User: The target is a DUF3293 domain-containing protein from Lewinella sp. 4G2. The site mixes greasy side chains with charged and polar ones, so a binder has to cover the former without stranding the latter away from water.

The target sequence is: MAHSGRKGTESQTMHLPGVAPAFHPALHREYCASVYVCHNFRLRSGSPNASFTDWIAARGYSSYAFLTAYNPYSNRQLSRADNLALAQVLRNRIKDLAIDAVPAAAVDVTGTWPEEVGLMLLGVDLGTALQLGREFQQNAILYGKTGNAAAVLWCECRLPSPI

The starting minibinder is: MTKEEVEAELARLKKRFAEIEAESYLMEGDERFDDKMVEAKHALTFLAAILEANDDISPWQPKIKKLRRDIRALLAILEEMIEERIRSQ

Backbone model:
């Protein structure tokens, strides 16, 4: 999951030096402010969504993760065609792993960025979701379990490997 | 992730939180200090997610409740600090 570098023009104080840190507070704030849409559900970081978790429970799942292949590491130099090609690679990867998934998107509520199309992975464990985020060079994913608030989690976090 | 690794990371975050709390008044309006609070919040949130992912089958179950309580207490205080700085601009 990544927002484009267009947001850097307002805050610009969060420029990366020649070595990119694993965590970018300004990007994290943007990810947490986004709305993650899936079917008729609108998920937000920091908020539980009982309607959504009831819906996935009816399908046999108690966890979920949003993942996009768009704009690896927030690189907006990729064309729309490049992003669509990466999205197809992601869809194929998820099918190969037999992970149930539904279409989803990360929406910038300010209207500054185009939405980032992706997948809501259902029943995925945290370690697998983070690994997929790293595989597709995403800064972060949204992850949640039934009964808990969804959280934006960074895939290259300095913490010891989660699993 | 082992129990020892979770405990060590929480100890590191407790020390960092104490530093953040001690500096908060002196660093009013400092964007880099605000960034430190956001990073600490993310690290605590990540640790909580790890504990939840391992809750069902962890051999260190008796300590999970304490670790969760400690993490949630720090998160609550840190979230309040972040909100207060936003309100004060």
């Amino acid at each position: 999951m990544a927002h484009s570098g267009r947001k850097g023009t307002e805050s610009q104080t969060m420029h990366l030096p020649g070595v990119a840190p694993a965590f970018h507070p300004a990007l994290h704030r943007e990810y947490c402010a986004s709305v993650y849409v899936c079917h008729n559900f609108r998920l937000r970081s920091g908020s539980p969504n009982a309607s959504f978790t009831d819906w996935i429970a009816a399908r046999g799942y108690s966890s979920y993760a949003f993942l996009t292949a768009y704009n690896p590491y927030s690189n907006r130099q990729l064309s729309r065609a490049d992003n669509l090609a990466l999205a197809q690679v992601l869809r194929n990867r998820i099918k190969d792993l037999a992970i149930d998934a539904v279409p989803a998107a990360a929406v910038d509520v300010t209207g500054t960025w185009p939405e980032e199309v992706g997948l809501m992975l259902l029943g995925v464990d945290l370690g697998t979701a983070l690994q997929l985020g790293r595989e597709f060079q995403q800064n972060a994913i949204l992850y949640g379990k039934t009964g808990n608030a969804a959280a934006v989690l960074w895939c290259e976090c300095r913490l010891p490997s989660p699993i | 992730m082992t129990k020892e690794e979770v405990e060590a990371e929480l100890a590191r975050l407790k020390k960092r939180f104490a530093e953040i709390e001690a500096e908060s008044y002196l660093m009013e309006g400092d964007e880099r200090f605000d960034d430190k609070m956001v990073e600490a919040k993310h690290a605590l949130t990540f640790l909580a997610a790890i504990l939840e992912a391992n809750d069902d089958i962890s051999p260190w179950q008796p300590k999970i409740k304490k670790l969760r309580r400690d993490i949630r207490a720090l998160l609550a205080i840190l979230e309040e600090m972040i909100e207060e700085r936003i309100r004060s601009q």

How do they meet?

Expert: Mostly through the binder's second helix, where V38 and H42 lie against target F23 and H28, F46 meets target L130 and L153, and D35 forms a salt bridge with target R29. All structures and binding outcomes here are computed, and experiments might show something different.

User: Binder E39, in helix 2, rests against target F23. If I introduce E39->M, does predicted binding go down?

Expert: No, it is predicted to go up, and this variant becomes the current lead. M39 keeps target F23 and adds P25, a nonpolar pair that probably suits methionine better than a carboxylate. The binder also shifts, moving its M1 from target P160 to D125, L126 and G127.

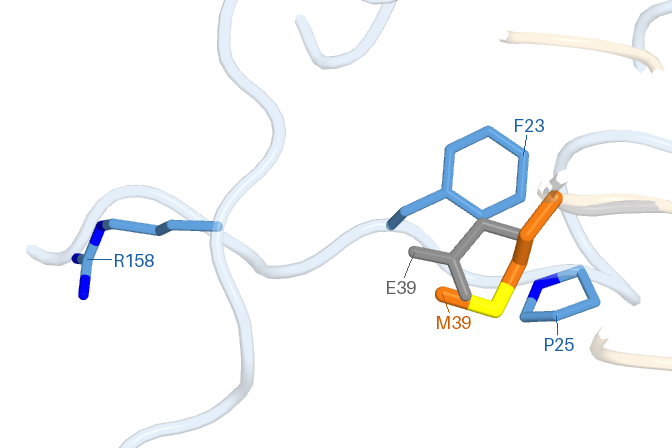
E39->M beside target F23, P25 and R158, with the old side chain gray, the new one orange and target residues blue. Throughout, dashed lines are the polar contacts of just the one model drawn; some don't hold up in repeat predictions, and the text doesn't count them.

User: Binder E5, in helix 1, sits near the like charge of target D125. Briefly, how does E5->Y change binding?

Expert: It sharply erodes predicted binding. Y5 only grazes target L130, R134 and C155, while binder E9 loses its contacts with target L130 and R134. Accommodating the ring may pull helix 1 out of place.

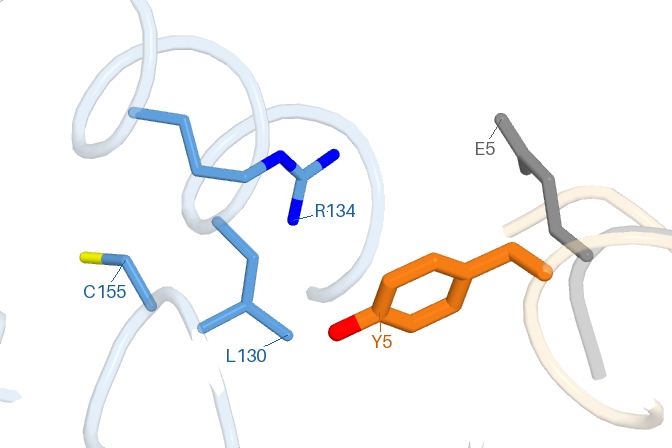
E5->Y with target L130, R134 and C155, the old binder overlaid on the new pose.

User: Binder E9, also in helix 1, leans on target L130 and forms a salt bridge with R134. True or false: the E9->Q variant is predicted to bind less tightly than the current lead.

Expert: True, its modelled binding is weaker. Q9 just brushes those two residues, and binder R16 leaves target C157. Glutamine has nearly the same shape as glutamate, which suggests that the charge matters.

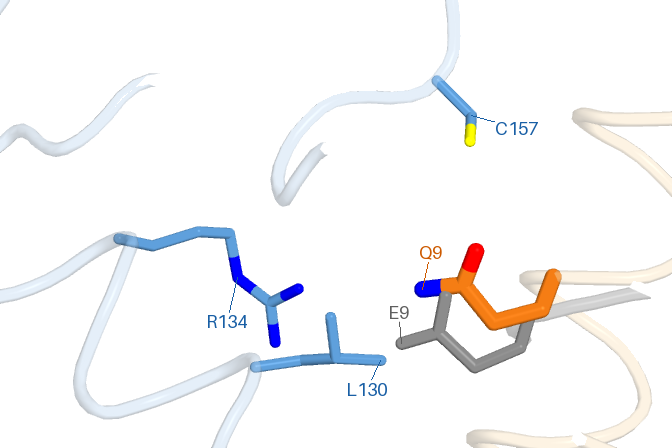
E9->Q with target L130, R134 and C157.

User: Binder A49, in helix 2, touches target L153. Does A49->Y lower binding?

Expert: Yes, predicted binding drops steeply. Y49 reaches target Y143, A151 and L153 and hydrogen bonds to the backbone of A149, while binder E52 trades target N148 for K145. More contacts need not mean a better fit, and the ring may be too bulky for the helix to sit well.

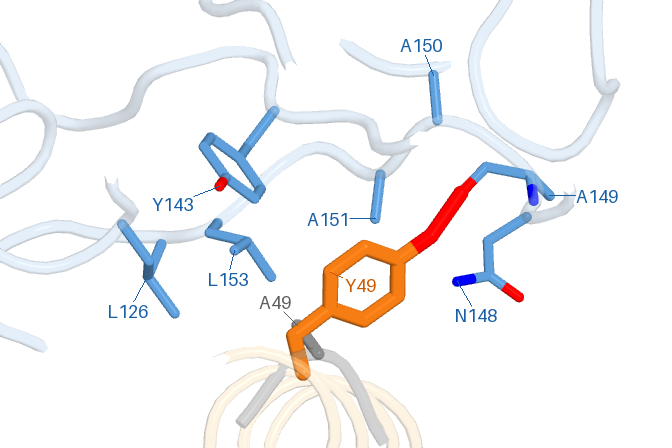
A49->Y among target Y143, A149, A151, L153 and their neighbours.

User: This step pairs E9->V with A53->V. Binder E9 holds target L130 and R134, and binder A53, in helix 2, touches target L126. What do they do to binding?

Expert: Together they weaken predicted binding. V53 keeps target L126 and adds Y143, but V9 has no lasting contact. The lost salt bridge is a plausible cause, given E9->Q, though the two substitutions cannot be separated here.

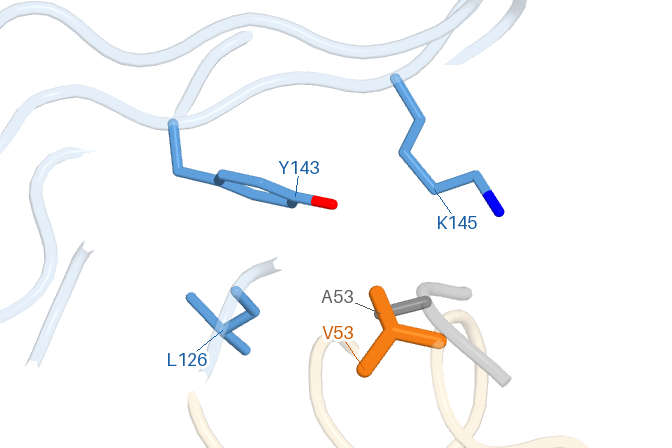
A53->V with target L126, Y143 and K145.

User: Binder M1, at the loose N-terminus, touches target L126 and G127, and its backbone hydrogen bonds to D125. True or false: M1->V loosens predicted binding.

Expert: True, and the computed loss is large. The binder shifts, with V1 against target P160 and sharing a backbone hydrogen bond with S161. Binder E9 loses target L130 and R134, so the cost may come from the wider rearrangement more than from the terminus itself.

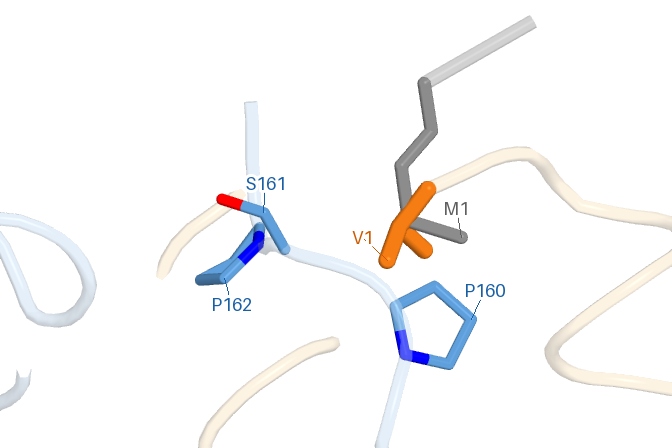
M1->V with target P160, S161 and P162, the old binder overlaid on the new pose.

User: Binder E52, in helix 2, lies against target N148. If I introduce E52->K, does binding fall?

Expert: No, it is predicted to hold steady, and the current lead stays. K52 still meets target N148, although binder R12 loses a salt bridge to target E156. The neutral asparagine seems to accept a neighbour of either charge.

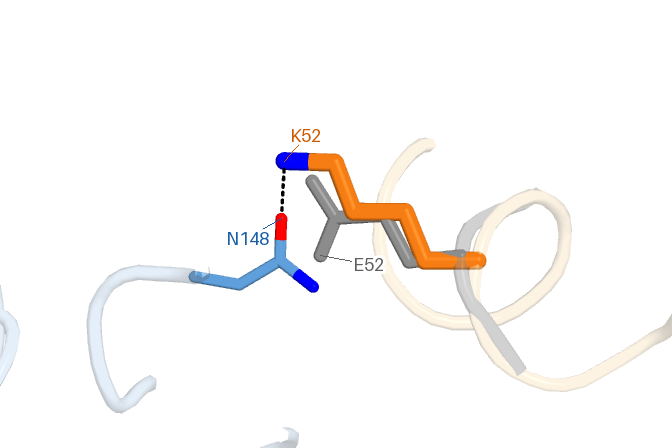
E52->K beside target N148.

User: Back to binder E5, near target D125. What does E5->L do?

Expert: It leaves predicted binding about as is, and is not kept. L5 settles against target G127 and Q131. Removing the like charge brings no clear gain, so that repulsion is probably mild, and tyrosine's trouble more likely lies in its shape.

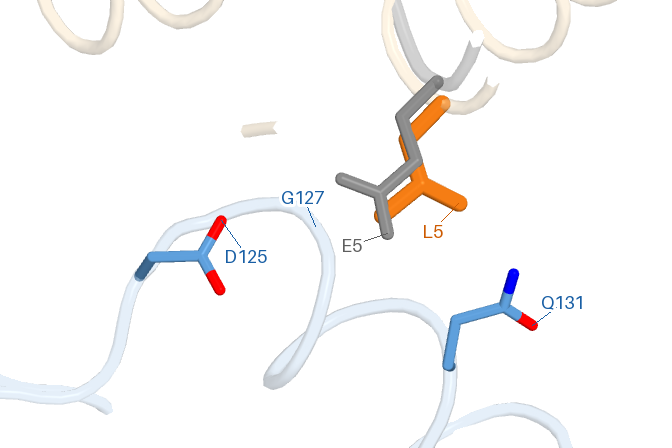
E5->L with target D125, G127 and Q131.

User: Next come K36->L and E52->Q together, both in helix 2. Binder K36 has no regular partner, and E52 touches target N148. True or false: this variant is expected to bind less tightly than the current lead.

Expert: False; it is predicted to bind more tightly and becomes the current lead, with M39 retained. L36 skims target L159, and Q52 stays on target N148. Binder M39 exchanges target P25 for P160, and binder A53 gains target Y143. Shedding two charges may let the helix settle against these residues, but neither substitution can take the credit alone.

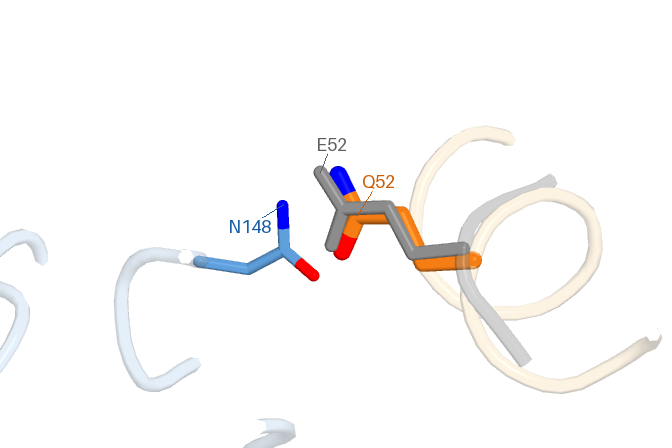
E52->Q beside target N148.

User: Binder E9 still holds target L130 and R134. Does binding go down with E9->K?

Expert: Yes, the prediction is far worse. The variant cannot be placed reliably on the target, so there are no contacts to read. Lysine would presumably turn the attraction to target R134 into repulsion.

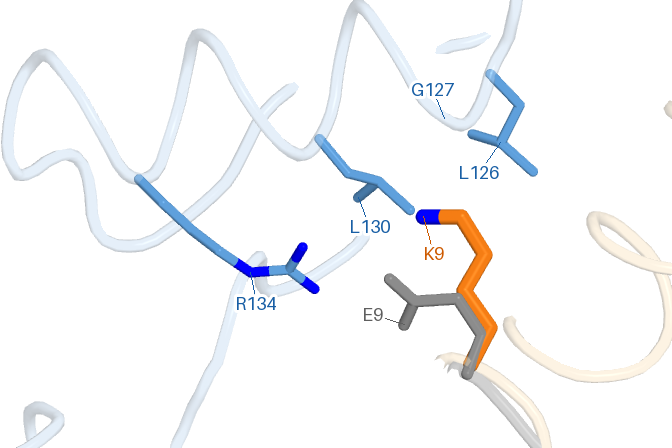
E9->K with target L126, G127, L130 and R134, the variant overlaid on the earlier design's pose.

User: And how does E9->D, facing the same target L130 and R134, change binding?

Expert: It erodes modelled binding severely. D9 makes only glancing contact with target L130 and forms no salt bridge. Aspartate is one carbon shorter, so this arrangement apparently needs glutamate's reach as well as its charge.

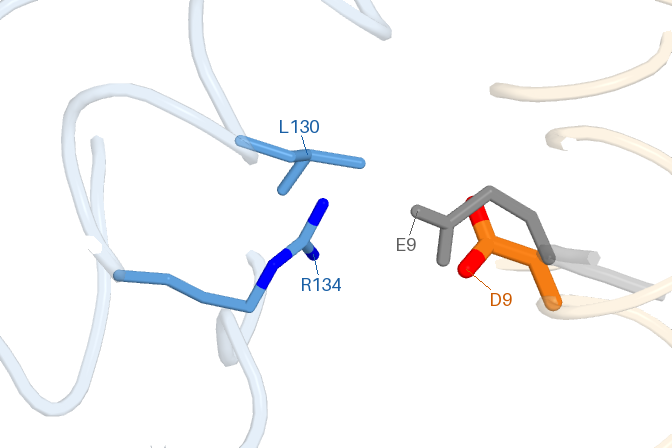
E9->D with target L130 and R134.

User: Return to binder A49, against target L153. True or false: A49->L gives weaker predicted binding than the current lead.

Expert: True, it is predicted to be much weaker. L49 still touches only target L153, while binder M39 loses target L159 and P160. Both leucine and tyrosine fare badly, which suggests that bulk here disturbs the seating of the whole helix.

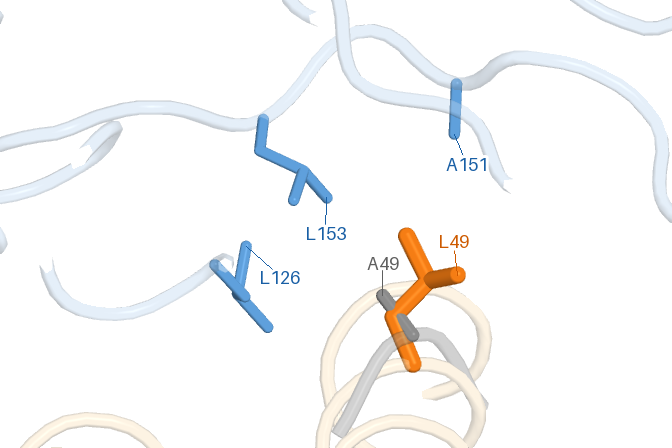
A49->L with target L126, A151 and L153.

User: Binder E23, in helix 1, rests on target L159. If I introduce E23->I, does binding drop?

Expert: No, computed binding holds roughly steady, and the current lead stands. I23 has no persistent contact. The binder shifts so that W60, in helix 3, replaces its M1 on target L126 and G127, and binder V38 gains target R29. These gains and losses may cancel.

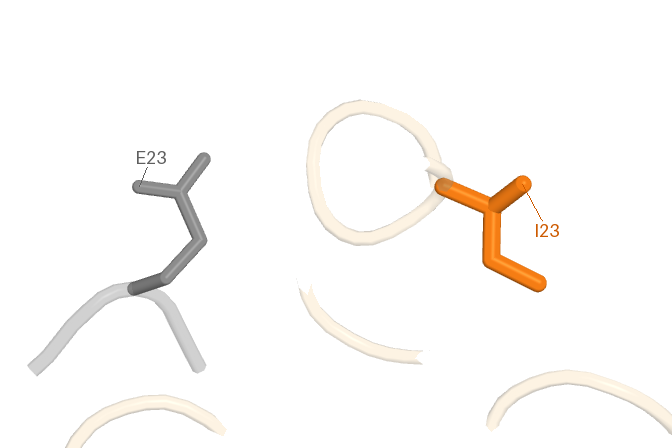
E23->I, the old binder overlaid on the new pose, with no target residue near enough to draw.

User: Binder A53 sits against target L126 and Y143. Sum up the effect of A53->R.

Expert: It reduces predicted binding. In a shifted pose, R53 hydrogen bonds to target S63 and Y143 but also presses against the positively charged target K145. Repulsion and extra bulk may outweigh the new bonds.

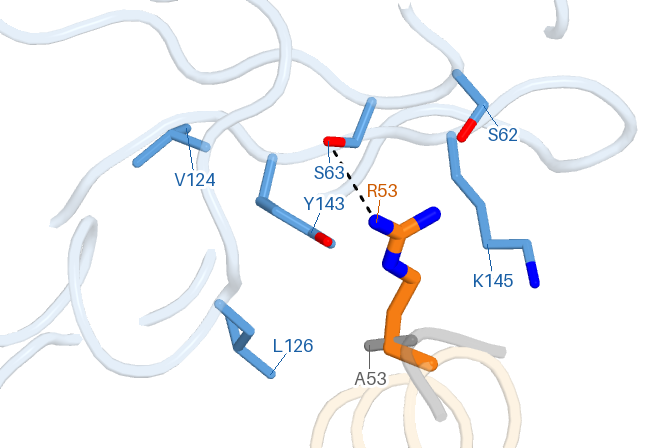
A53->R among target S63, L126, Y143, K145 and their neighbours.

User: Binder F46, in the middle of helix 2, covers target L130 and L153. True or false: the F46->Y variant is modelled to bind less tightly.

Expert: False; predicted binding is roughly equal, and F46 stays. Y46 keeps both leucines and adds target C157, while the pose shifts to bring binder W60 onto target L126. The shared aromatic ring probably does the work.

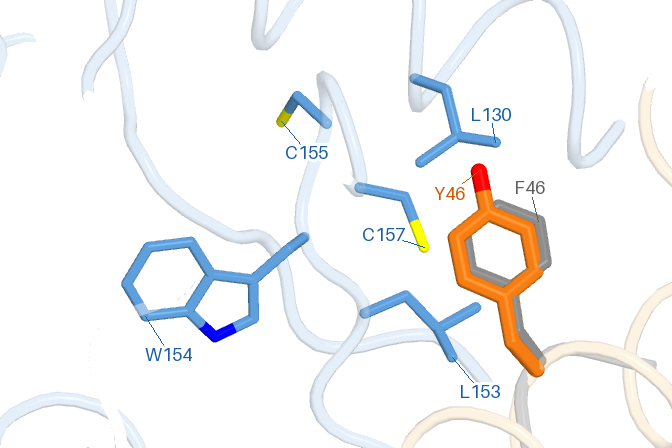
F46->Y with target L130, L153, W154, C155 and C157.

User: Binder R72, in helix 3, has no stable contact with the target. Does R72->E lower binding?

Expert: No, predicted binding rises, making this the current lead. E72 has no lasting contact either, but the pose shifts: binder W60 takes over target L126 and G127 from binder M1, and binder V38 gains target R29. A similar shift accompanies E23->I without benefit, so the contacts do not explain the gain. A longer-range effect of the charge reversal is one possibility.

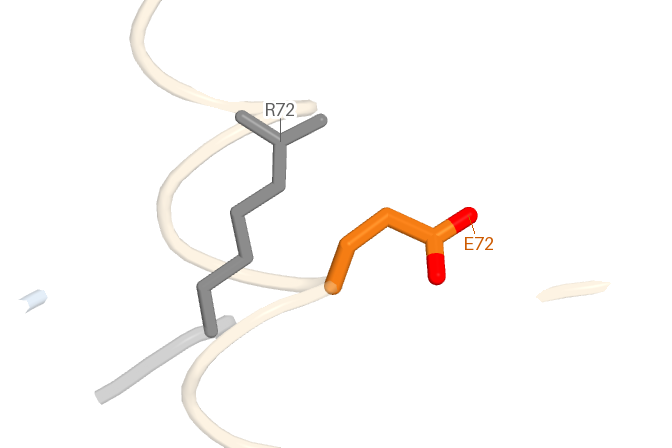
R72->E, the old binder overlaid on the new pose, with no target residue near enough to draw.

User: Which design comes out best overall?

Expert: The one carrying E39->M, K36->L, E52->Q and R72->E. It is predicted to bind far better than the starting design, and its interface is modelled with confidence.

Its sequence is: MTKEEVEAELARLKKRFAEIEAESYLMEGDERFDDLMVMAKHALTFLAAILQANDDISPWQPKIKKLRRDIEALLAILEEMIEERIRSQ

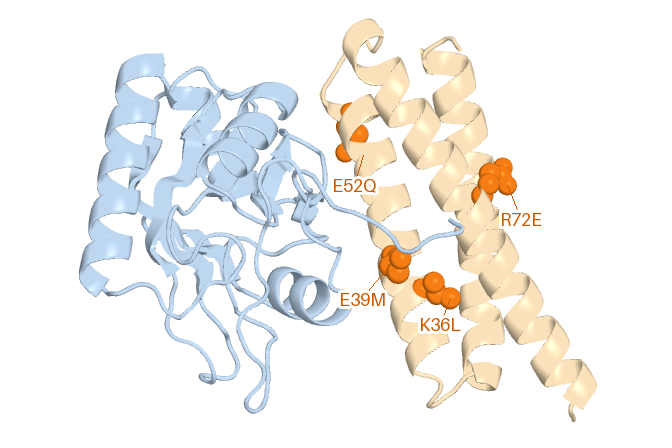
The whole final complex, with the target pale blue, the binder pale orange and the side chains that differ from the start as orange spheres.

User: So what does this target want from a binder?

Expert: The predictions favor a largely nonpolar face on helix 2. Binder V38 and M39 cover the region around target F23, with methionine preferred over glutamate at 39. An aromatic ring at binder position 46 spans target L130 and L153, and binder W60 adds cover over target L126, G127 and L130. Alanine is favored at binder position 49 and, on thinner evidence, at 53.

Polar contacts complete that face. Binder D35 pairs with target R29, and binder H42 hydrogen bonds to the backbone of target W154. Like V38 and W60, these binder residues are never substituted, so their value is inferred from the structure. Binder position 52 reaches target N148 whether its side chain is acidic, basic or neutral.

The predictions argue against bulk at binder position 49, arginine at 53, tyrosine at 5 and valine at 1. They also favor keeping binder E9, since every variant that replaces it fares worse, although its salt bridge to target R134 is not among the final pose's contacts.